The target is a lipoyl-binding domain-containing protein from Paenibacillus: MGLQYDVTTPFAGTIERIFVSPGDPVEEGGVLFSLSAGGLTHAILAPVTGISGHMEVALGEYVISGMILTHIIEQAGEPEAEPEGEAP

The starting binder is an antibody Fv: VH: QVQLVQSGAEVKKPGASVKVSCKASGYTNLIAFISWVRQAPGQGIEWMGWILEYDGYTNYAQKVQGRVTMTTDRSTSTAYMDLRSLRSDDTAVYYCARLDLDLQPSTLTTIEIWVWGQGTTVTVSS VL: DVVMTQSPLSLPVTLGQPASISCRSSQSFLQSNGNTYLNWFQQRPGQSPRRLIYKVSNRASGVPDRFSGSGSGTDFTLKISRVEAEDVGFYYCMQRSLSPWTFGGGTKVEIK

Here is the predicted structure of the unmutated complex.
């Protein structure tokens, strides 16, 4: 079973760009969204390494502080029978 | 190995509903798209939608929006596709397809495991 | 919607000769992270599809090395370097980058 992490925004603003699609791999610290607020651009970063879930927001949507933008699923599942470069 | 086994063939009249099941056996990951497609006789493959296993979020093709419901039951490892208000042009072989995603964090690459069910023939005739 | 157009619709080939199938999309589906989720599926007569190629050029596990994928932008190609009798059937390209997920119309490969 994997762990679900919510990706929230600490800022109010308008979603300017979305850098990730459902099912994409993401790395901790990688940029997932940019917001426009008061003439400034803010980056929303991945809090963990994992696979992106579905988007809770759309391009151009106004969001407020604490809103969930997407999810990241950190895999904790059983190792595959024949590893293909994955370390236990 | 993951295998998908679908429920048996159905014959329906226009206006009825059909519910096709898709049971997974073997190990499955939590991050998975369970997709449903159909193939009408002599036609190509048409995507109907997918459901995300981790939270049940659905994305339906516009052509079937309002007539389809996709669900999962993790306790039985079974996905369902319920298509209502059947018409003769819904006659097709219906497939479930499971895309399991696993991440190799050392290389930040995904392993994609794509498995298809055997298909379920649904015939809608008056 | 991303329209996927395959050519040719029917491809008669001689055993041992190469085959090439084209797939063109109505728009790019390159993601901002650099991924293009373009798949190729094989469907033998009376069977479920099986995946041959993912992310444009990666062979799926168990797929013979005579199959290769290439392309970028809106133009993609599946090649079979030497066609074998078991390669008869339909081949579909498919994109899963943008909703809705869309398939090409299919290419029938047959031995002449």
């Amino acid at each position: 079973m994997g762990l679900q992490y919510d990706v929230t925004t600490p800022f109010a603003g308008t979603i300017e760009r979305i850098f990730v699609s459902p099912g994409d791999p993401v790395e901790e610290g990688g940029v997932l969204f940019s917001l426009s607020a008061g003439g400034l651009t803010h980056a929303i970063l991945a809090p963990v390494t994992g696979i992106s879930g579905h988007m809770e927001v759309a391009l151009g949507e106004y969001v407020i502080s604490g809103m969930i933008l997407t999810h990241i699923i950190e895999q904790a599942g059983e190792p595959e029978a024949e590893p293909e470069g994955e370390a236990p | 190995q993951v295998q998908l086994v679908q429920s048996g063939a159905e014959v329906k009249k226009p206006g009825a509903s059909v519910k096709v099941s898709c049971k997974a056996s073997g190990y499955t990951n939590l991050i998975a798209f369970i997709s449903w497609v159909r193939q009408a006789p002599g036609q190509g493959i048409e995507w109907m939608g997918w459901i995300l296993e981790y939270d049940g979020y659905t994305n339906y093709a516009q052509k079937v929006q309002g007539r389809v419901t996709m669900t999962t039951d993790r306790s039985t490892s079974t996905a369902y596709m319920d298509l209502r208000s059947l018409r003769s042009d819904d006659t097709a072989v219906y497939y479930c397809a499971r895309l399991d995603l696993d991440l190799q964090p050392s290389t930040l690459t995904t392993i994609e495991i794509w498995v298809w069910g055997q298909g379920t023939t649904v015939t809608v005739s008056s | 919607d991303v329209v996927m157009t395959q050519s040719p619709l029917s491809l008669p080939v001689t055993l041992g000769q190469p085959a090439s199938i084209s797939c063109r999309s109505s728009q790019s589906f390159l993601q901002s992270n650099g991924n293009t989720y373009l798949n190729w599926f094989q469907q033998r007569p009376g069977q479920s599809p099986r995946r041959l190629i993912y992310k444009v050029s990666n062979r799926a596990s168990g797929v013979p090395d005579r199959f290769s994928g290439s392309g970028s932008g809106t133009d993609f190609t599946l090649k079979i370097s030497r066609v074998e009798a078991e390669d008869v059937g339909f081949y579909y390209c498919m994109q899963r980058s943008l909703s809705p997920w869309t398939f090409g119309g299919g290419t029938k490969v047959e031995i002449k």

Structures and binding outcomes here are all computed predictions, and none is measured in an assay. Binder residues carry H: or L: for the heavy or light chain, target residues have no prefix, and numbering is sequential along each chain.

The site spans strands and loops. CDR-H2 sits against Q4, G53, H54, H71 and I73, while CDR-H1 and CDR-H3 share a largely nonpolar surface around P22, G23, P25 and I51. CDR-L1 hydrogen bonds to S21, D24 and the backbone of F19. The starting Fv is the first working design.

## Mutant 1

For H:L52->I + H:Y54->Q + H:D55->V, predicted binding is worse. H:Y54 lies against Q4, G53, H54, H71 and I73, hydrogen bonding to H71 and the H54 backbone, whereas glutamine makes no lasting contact. Valine cannot keep the H:D55 hydrogen bond to H54, and H:I52 meets I73 instead of H54. The pose shifts, and new contacts such as H:W50 with H54 apparently fail to compensate. The working design stays.

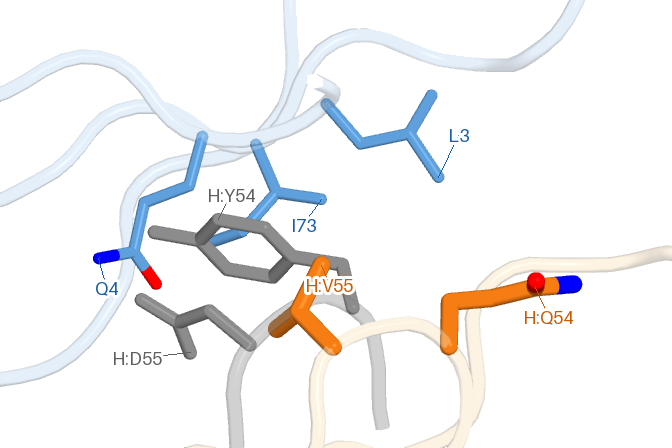
H:Y54->Q + H:D55->V near L3, Q4 and I73, with the old binder laid onto the new pose, old side chains gray, new ones orange and target residues blue. Only one of the repeated predictions is pictured each time, with dashes for its possible hydrogen bonds; the text follows the consensus of the predictions, so the two can differ.

## Mutant 2

H:Y27->G + H:L101->T is expected to leave the Fv binding much less tightly. H:L101 rests on G23 and I51, with a backbone hydrogen bond to Q75, while H:Y27 only grazes E78. The mutant cannot be placed reliably and is dropped. Shorter, more polar threonine may cover I51 poorly, and glycine may loosen CDR-H1.

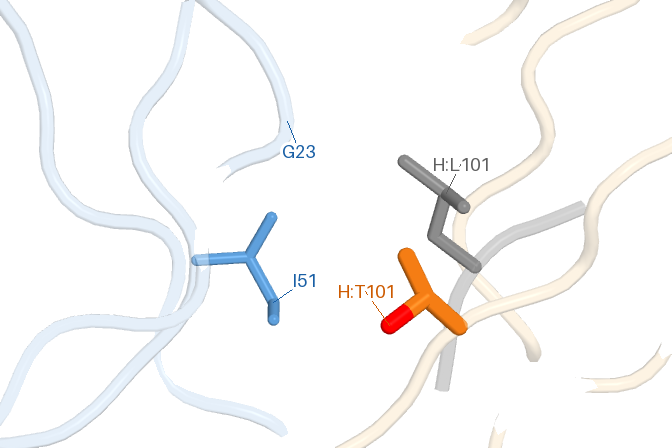
H:L101->T beside G23 and I51.

## Mutant 3

H:F33->L + H:L101->F is predicted to be strongly unfavorable. H:F33 covers P22 and G23, next to H:L101 on G23 and I51. No dependable complex emerges, so the pair is set aside. A flat ring often suits proline and glycine, and exchanging the ring and the branched chain may spoil the fit despite conserving hydrophobicity.

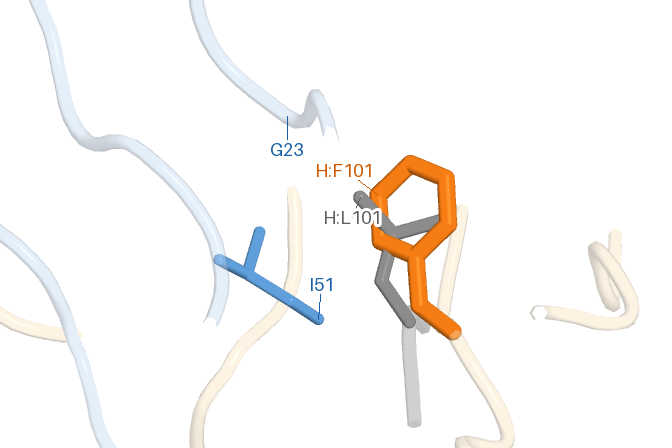
H:L101->F near G23 and I51, with the mutant laid onto the earlier pose.

## Mutant 4

For H:L30->K + H:D55->Y + L:S61->Y, modelled binding is far worse. Lysine puts a charge where H:L30 touches M1 and G2, and bulky tyrosine replaces the aspartate bonded to H54. L:S61 has only a marginal contact with E84. Either heavy-chain mutation could be costly, but the new pose is too uncertain to tell. Nothing is kept.

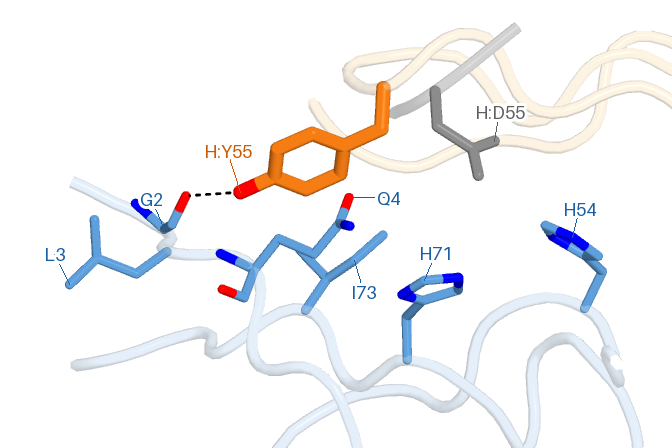
H:D55->Y with G2, L3, Q4, H54, H71 and I73.

## Mutant 5

H:L52->F + H:D102->V is predicted to loosen binding greatly. H:L52 leans on H54, where a ring may be too bulky. Valine removes an acid close to E80, which should ease repulsion, but any benefit is hidden in a mutant with no trustworthy pose. The working design is unchanged.

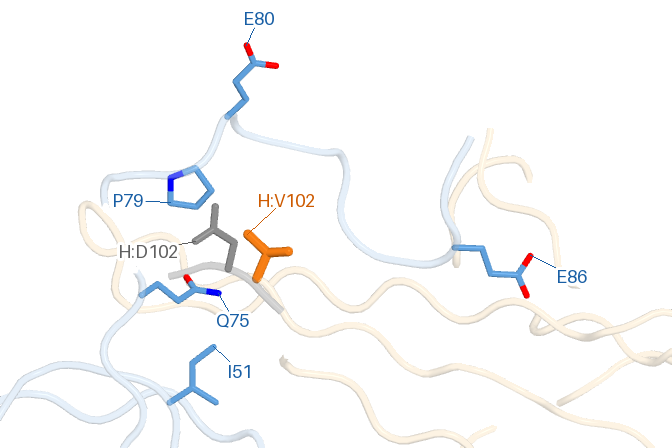
H:D102->V with I51, Q75, P79, E80 and E86.

## Mutant 6

H:Y54->S + L:S32->R is computed to be unfavorable. Serine hydrogen bonds to Q4 and touches I73, but lacks the tyrosine's reach to G53, H54 and H71. L:R32 trades a hydrogen bond to the F19 backbone for packing against F19, and brings positive charge near R17. The pose shifts, taking H:L52 from H54 to I73. Lost coverage and repulsion may both contribute, and neither mutation is retained.

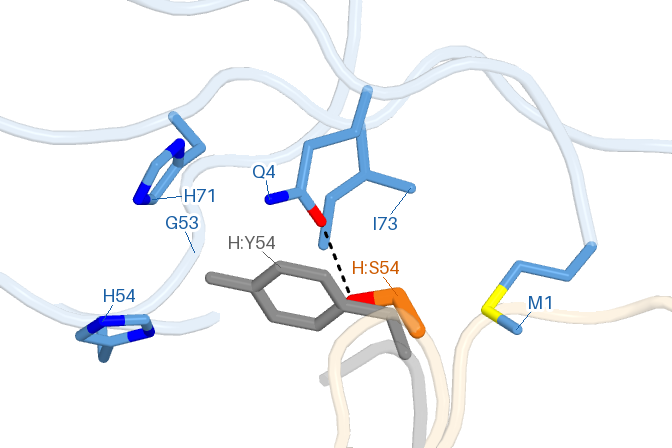
H:Y54->S among Q4, G53, H54, H71 and I73.

## Mutant 7

The H:Y27->Q + H:Y57->Q mutant is predicted to bind far worse. H:Y57 lies against H54, and flexible glutamine may be a poor substitute for its ring. H:Y27 hardly reaches E78, so any role it has may be in shaping its loop. The mutant's placement is uncertain, and both tyrosines stay.

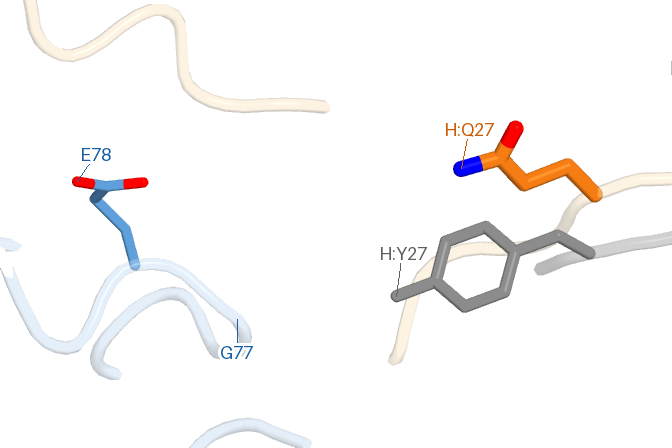
H:Y27->Q near G77 and E78.

## Mutant 8

H:Y54->F + H:S106->R + L:S61->D is expected to leave binding about as tight as before. In a shifted pose, phenylalanine keeps Q4 and I73 but loses the tyrosine's other contacts, hydrogen bonds included, and H:L52 leaves H54. Neither new charge engages the target steadily. The ring may matter more than its hydroxyl, although the other mutations could mask a cost. The working design stands.

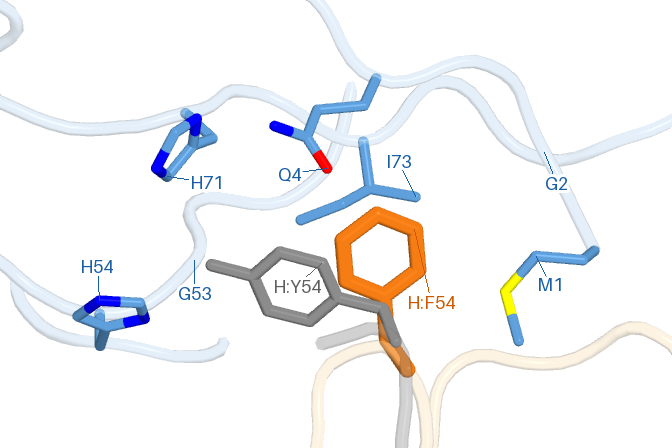
H:Y54->F among Q4, G53, H54, H71 and I73.

## Mutant 9

H:Q104->E + H:L108->M + L:S32->T is predicted to be favorable. The pose shifts, and H:M108 keeps the leucine's contacts with P25 and E27 while adding V26 and T49. L:T32 preserves the hydrogen bond to the F19 backbone, and H:104 has no lasting contact before or after. Methionine's longer, flexible chain is a plausible cause, though it is not tested alone. This mutant becomes the working design.

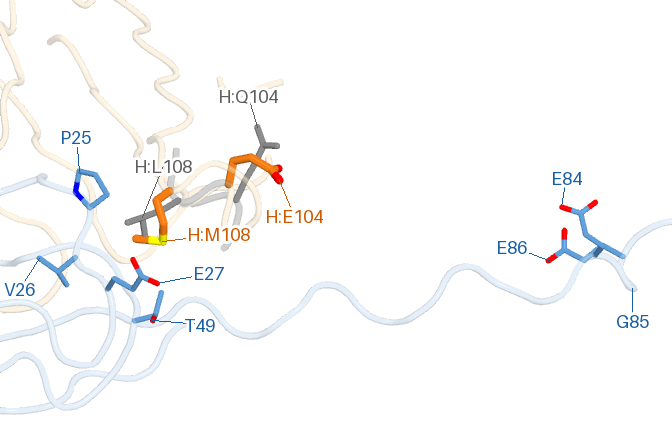
H:L108->M + H:Q104->E with P25, V26, E27, T49 and E84 to E86.

## Mutant 10

For H:F33->T + H:Y54->L + L:N33->E, computed binding is far worse than for the new working design. The rings over P22 and G23 and beside H54 are removed together. An acid also replaces the amide bonded to D24, inviting repulsion. With no reliable pose, these possible costs cannot be separated, and the mutant is dropped.

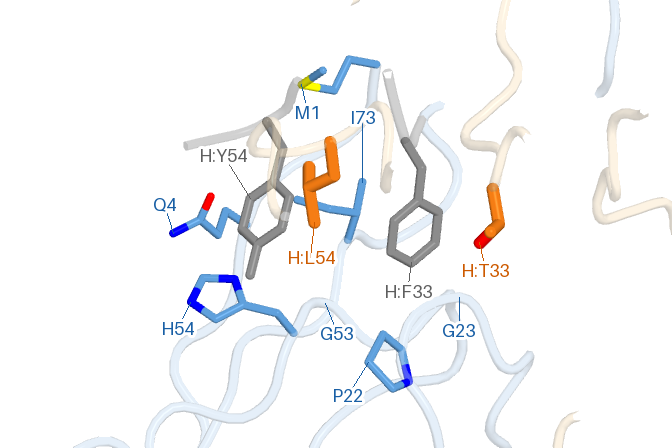
H:Y54->L + H:F33->T with Q4, P22, G23, G53, H54 and I73.

## Mutant 11

H:F33->Y + H:D102->T + L:T32->S is modelled as binding much less tightly. H:Y33 only skims P22 and G23, suggesting that the added hydroxyl fits badly. H:T102 gives up the aspartate's current contact with Q75 and just brushes I51, while L:S32 lacks the F19 hydrogen bond. H:L30 also loses I73, and H:T110 loses P25. Serine makes the F19 bond in the starting Fv, so its loss may reflect a wider disturbance. None of the mutations carries forward.

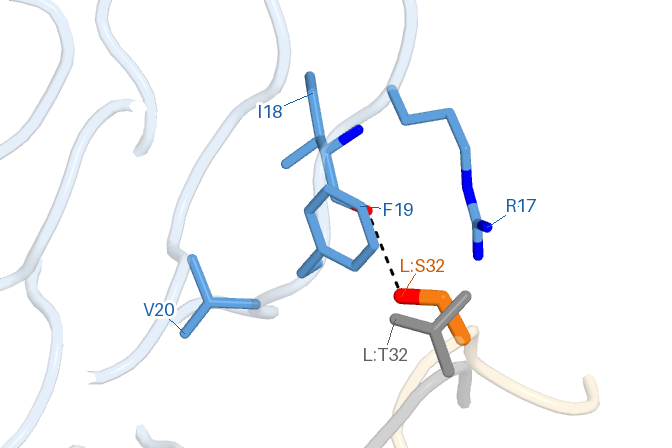
L:T32->S beside R17, I18, F19 and V20.

## Mutant 12

The prediction for H:L52->G + H:Y54->H + H:D102->N is strongly unfavorable. Glycine deletes a side chain that touches H54, histidine offers a smaller, more polar ring than tyrosine, and asparagine neutralizes the residue against Q75. Thinner packing around the target's H54 is plausible, but no credible complex is available to confirm it. The working design stays.

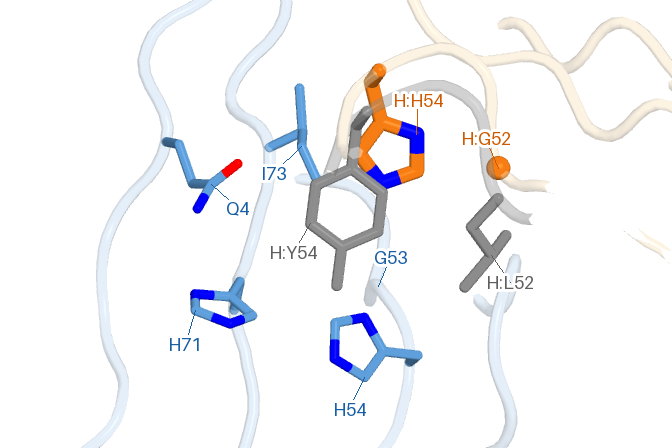
H:Y54->H + H:L52->G with the target's Q4, G53, H54, H71 and I73.

## Mutant 13

For H:Y27->R + H:F33->L, predicted binding is far worse. H:Y27 now only grazes M1, whereas H:F33 sits squarely on P22 and G23. The mutant has no well-defined pose and is discarded. Losing the phenylalanine is the more direct explanation, yet every H:Y27 replacement so far also accompanies a large decline.

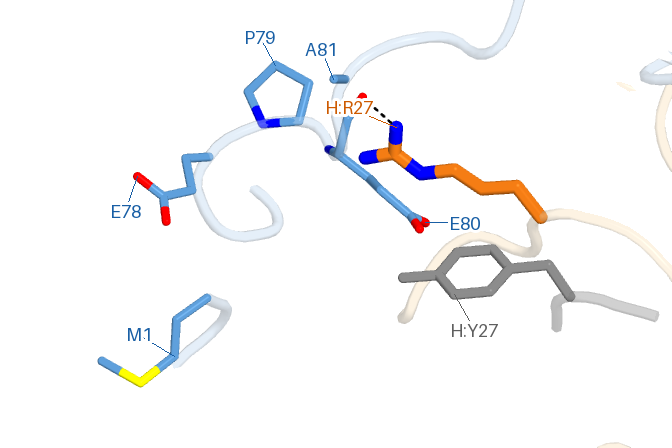
H:Y27->R with M1 and E78 to A81.

## Mutant 14

H:I31->N + H:D102->I is expected to leave the Fv binding more tightly. Asparagine retains the contacts with I51 and I73. H:I102 touches Q75 more lightly than aspartate does, but the neighboring H:L103 backbone gains a hydrogen bond to Q75, while H:L30 loses I73. A small loop adjustment may be responsible. Charge removal is not a sufficient explanation, since mutants with valine, threonine or asparagine at H:102 fare badly. Both mutations join the working design.

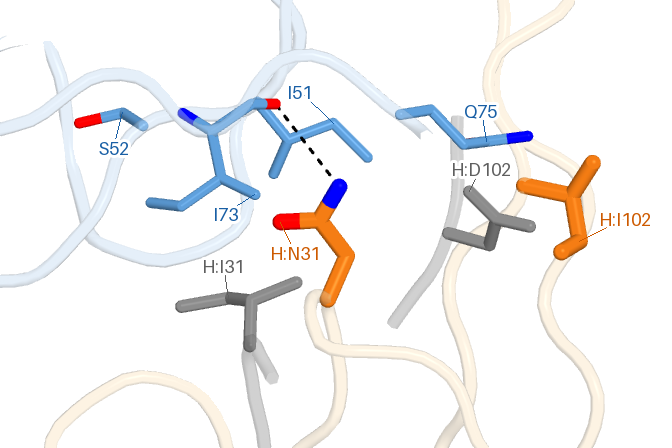
H:I31->N + H:D102->I with I51, S52, I73 and Q75.

## Mutant 15

H:L52->F + H:Y57->F is computed to be highly unfavorable. Both original side chains contact H54. Phenylalanine at H:52 again comes with an unresolved pose, consistent with crowding, though losing the H:Y57 hydroxyl may also matter. Neither mutation is adopted.

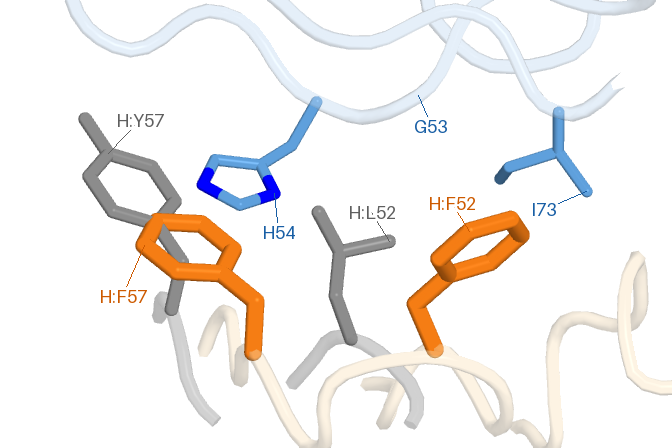
H:L52->F + H:Y57->F near G53, H54 and I73.

## Mutant 16

The H:N31->I + H:Y54->H + H:T110->S mutant is predicted to bind far worse. The restored isoleucine still meets I51 and I73. In a shifted pose, however, histidine keeps only I73 of the tyrosine's partners, and serine, lacking threonine's methyl group, scarcely reaches P25. These losses may add to any cost of the reversion. The working design is unchanged.

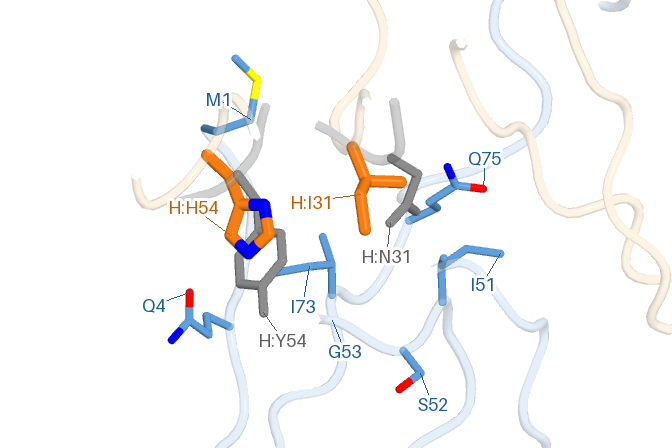
H:Y54->H + H:N31->I with Q4, I51, S52, G53, I73 and Q75.

## Mutant 17

H:G26->S + H:L101->F + H:I102->L is expected to weaken binding sharply. H:G26 has no steady partner and H:I102 only brushes Q75, but H:L101 is seated on G23 and I51. As in mutant 3, a ring there may be too large. The complex cannot be modelled with confidence, so altered loop shape is also possible, and the mutant is dropped.

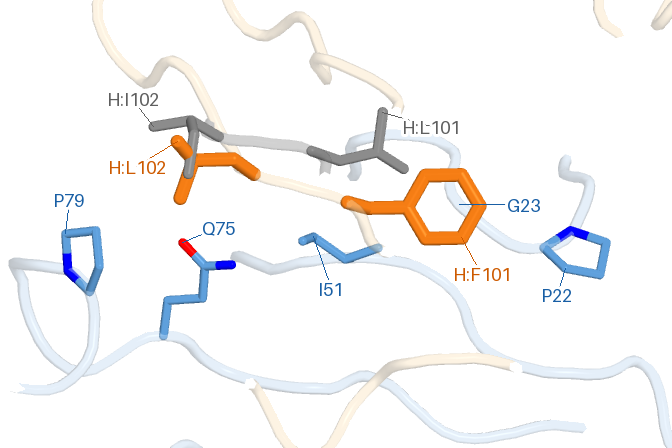
H:L101->F + H:I102->L with P22, G23, I51, Q75 and P79.

## The resulting design and what the target favors

The best design overall is mutant 14: VH: QVQLVQSGAEVKKPGASVKVSCKASGYTNLNAFISWVRQAPGQGIEWMGWILEYDGYTNYAQKVQGRVTMTTDRSTSTAYMDLRSLRSDDTAVYYCARLDLILEPSTMTTIEIWVWGQGTTVTVSS VL: DVVMTQSPLSLPVTLGQPASISCRSSQSFLQTNGNTYLNWFQQRPGQSPRRLIYKVSNRASGVPDRFSGSGSGTDFTLKISRVEAEDVGFYYCMQRSLSPWTFGGGTKVEIK

It differs from the start by H:I31->N + H:D102->I + H:Q104->E + H:L108->M + L:S32->T. Its predicted binding is far better than that of the starting Fv, and its interface is modelled with confidence.

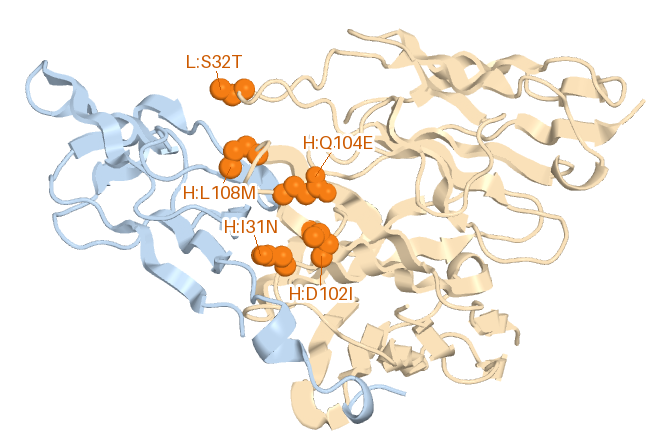
The whole final complex, with the target pale blue, the binder pale orange and side chains that differ from the start as orange spheres.

The predictions favor a six-membered aromatic ring at H:54, against Q4 and I73. Tyrosine also hydrogen bonds to H71 and the H54 backbone, and phenylalanine appears tolerated, while mutants carrying glutamine, serine, leucine or histidine all decline. Around the target's H54, the favored arrangement is H:L52 and H:Y57 for packing and H:D55 for hydrogen bonding.

On the nonpolar surface, shape appears to matter as much as hydrophobicity. The predictions favor H:F33 over P22 and G23, H:L101 on G23 and I51, H:T110 on P25, and a long, flexible H:M108 reaching P25, V26, E27 and T49. They also favor H:N31 paired with H:I102, with H:L103 covering G50 and I51 and its backbone bonded to Q75. On the light chain, they favor neutral polar residues: L:Q31 bonded to S21, L:Y37 bonded to D24, and L:T32, which in the final model rests against F19.

The predictions argue against replacing H:F33 or H:L101, resizing H:52, or placing like charges near R17 or D24. H:Y27 is also worth keeping, although its faint contacts do not explain why. Every mutant combines mutations, so these preferences at individual positions remain inferences.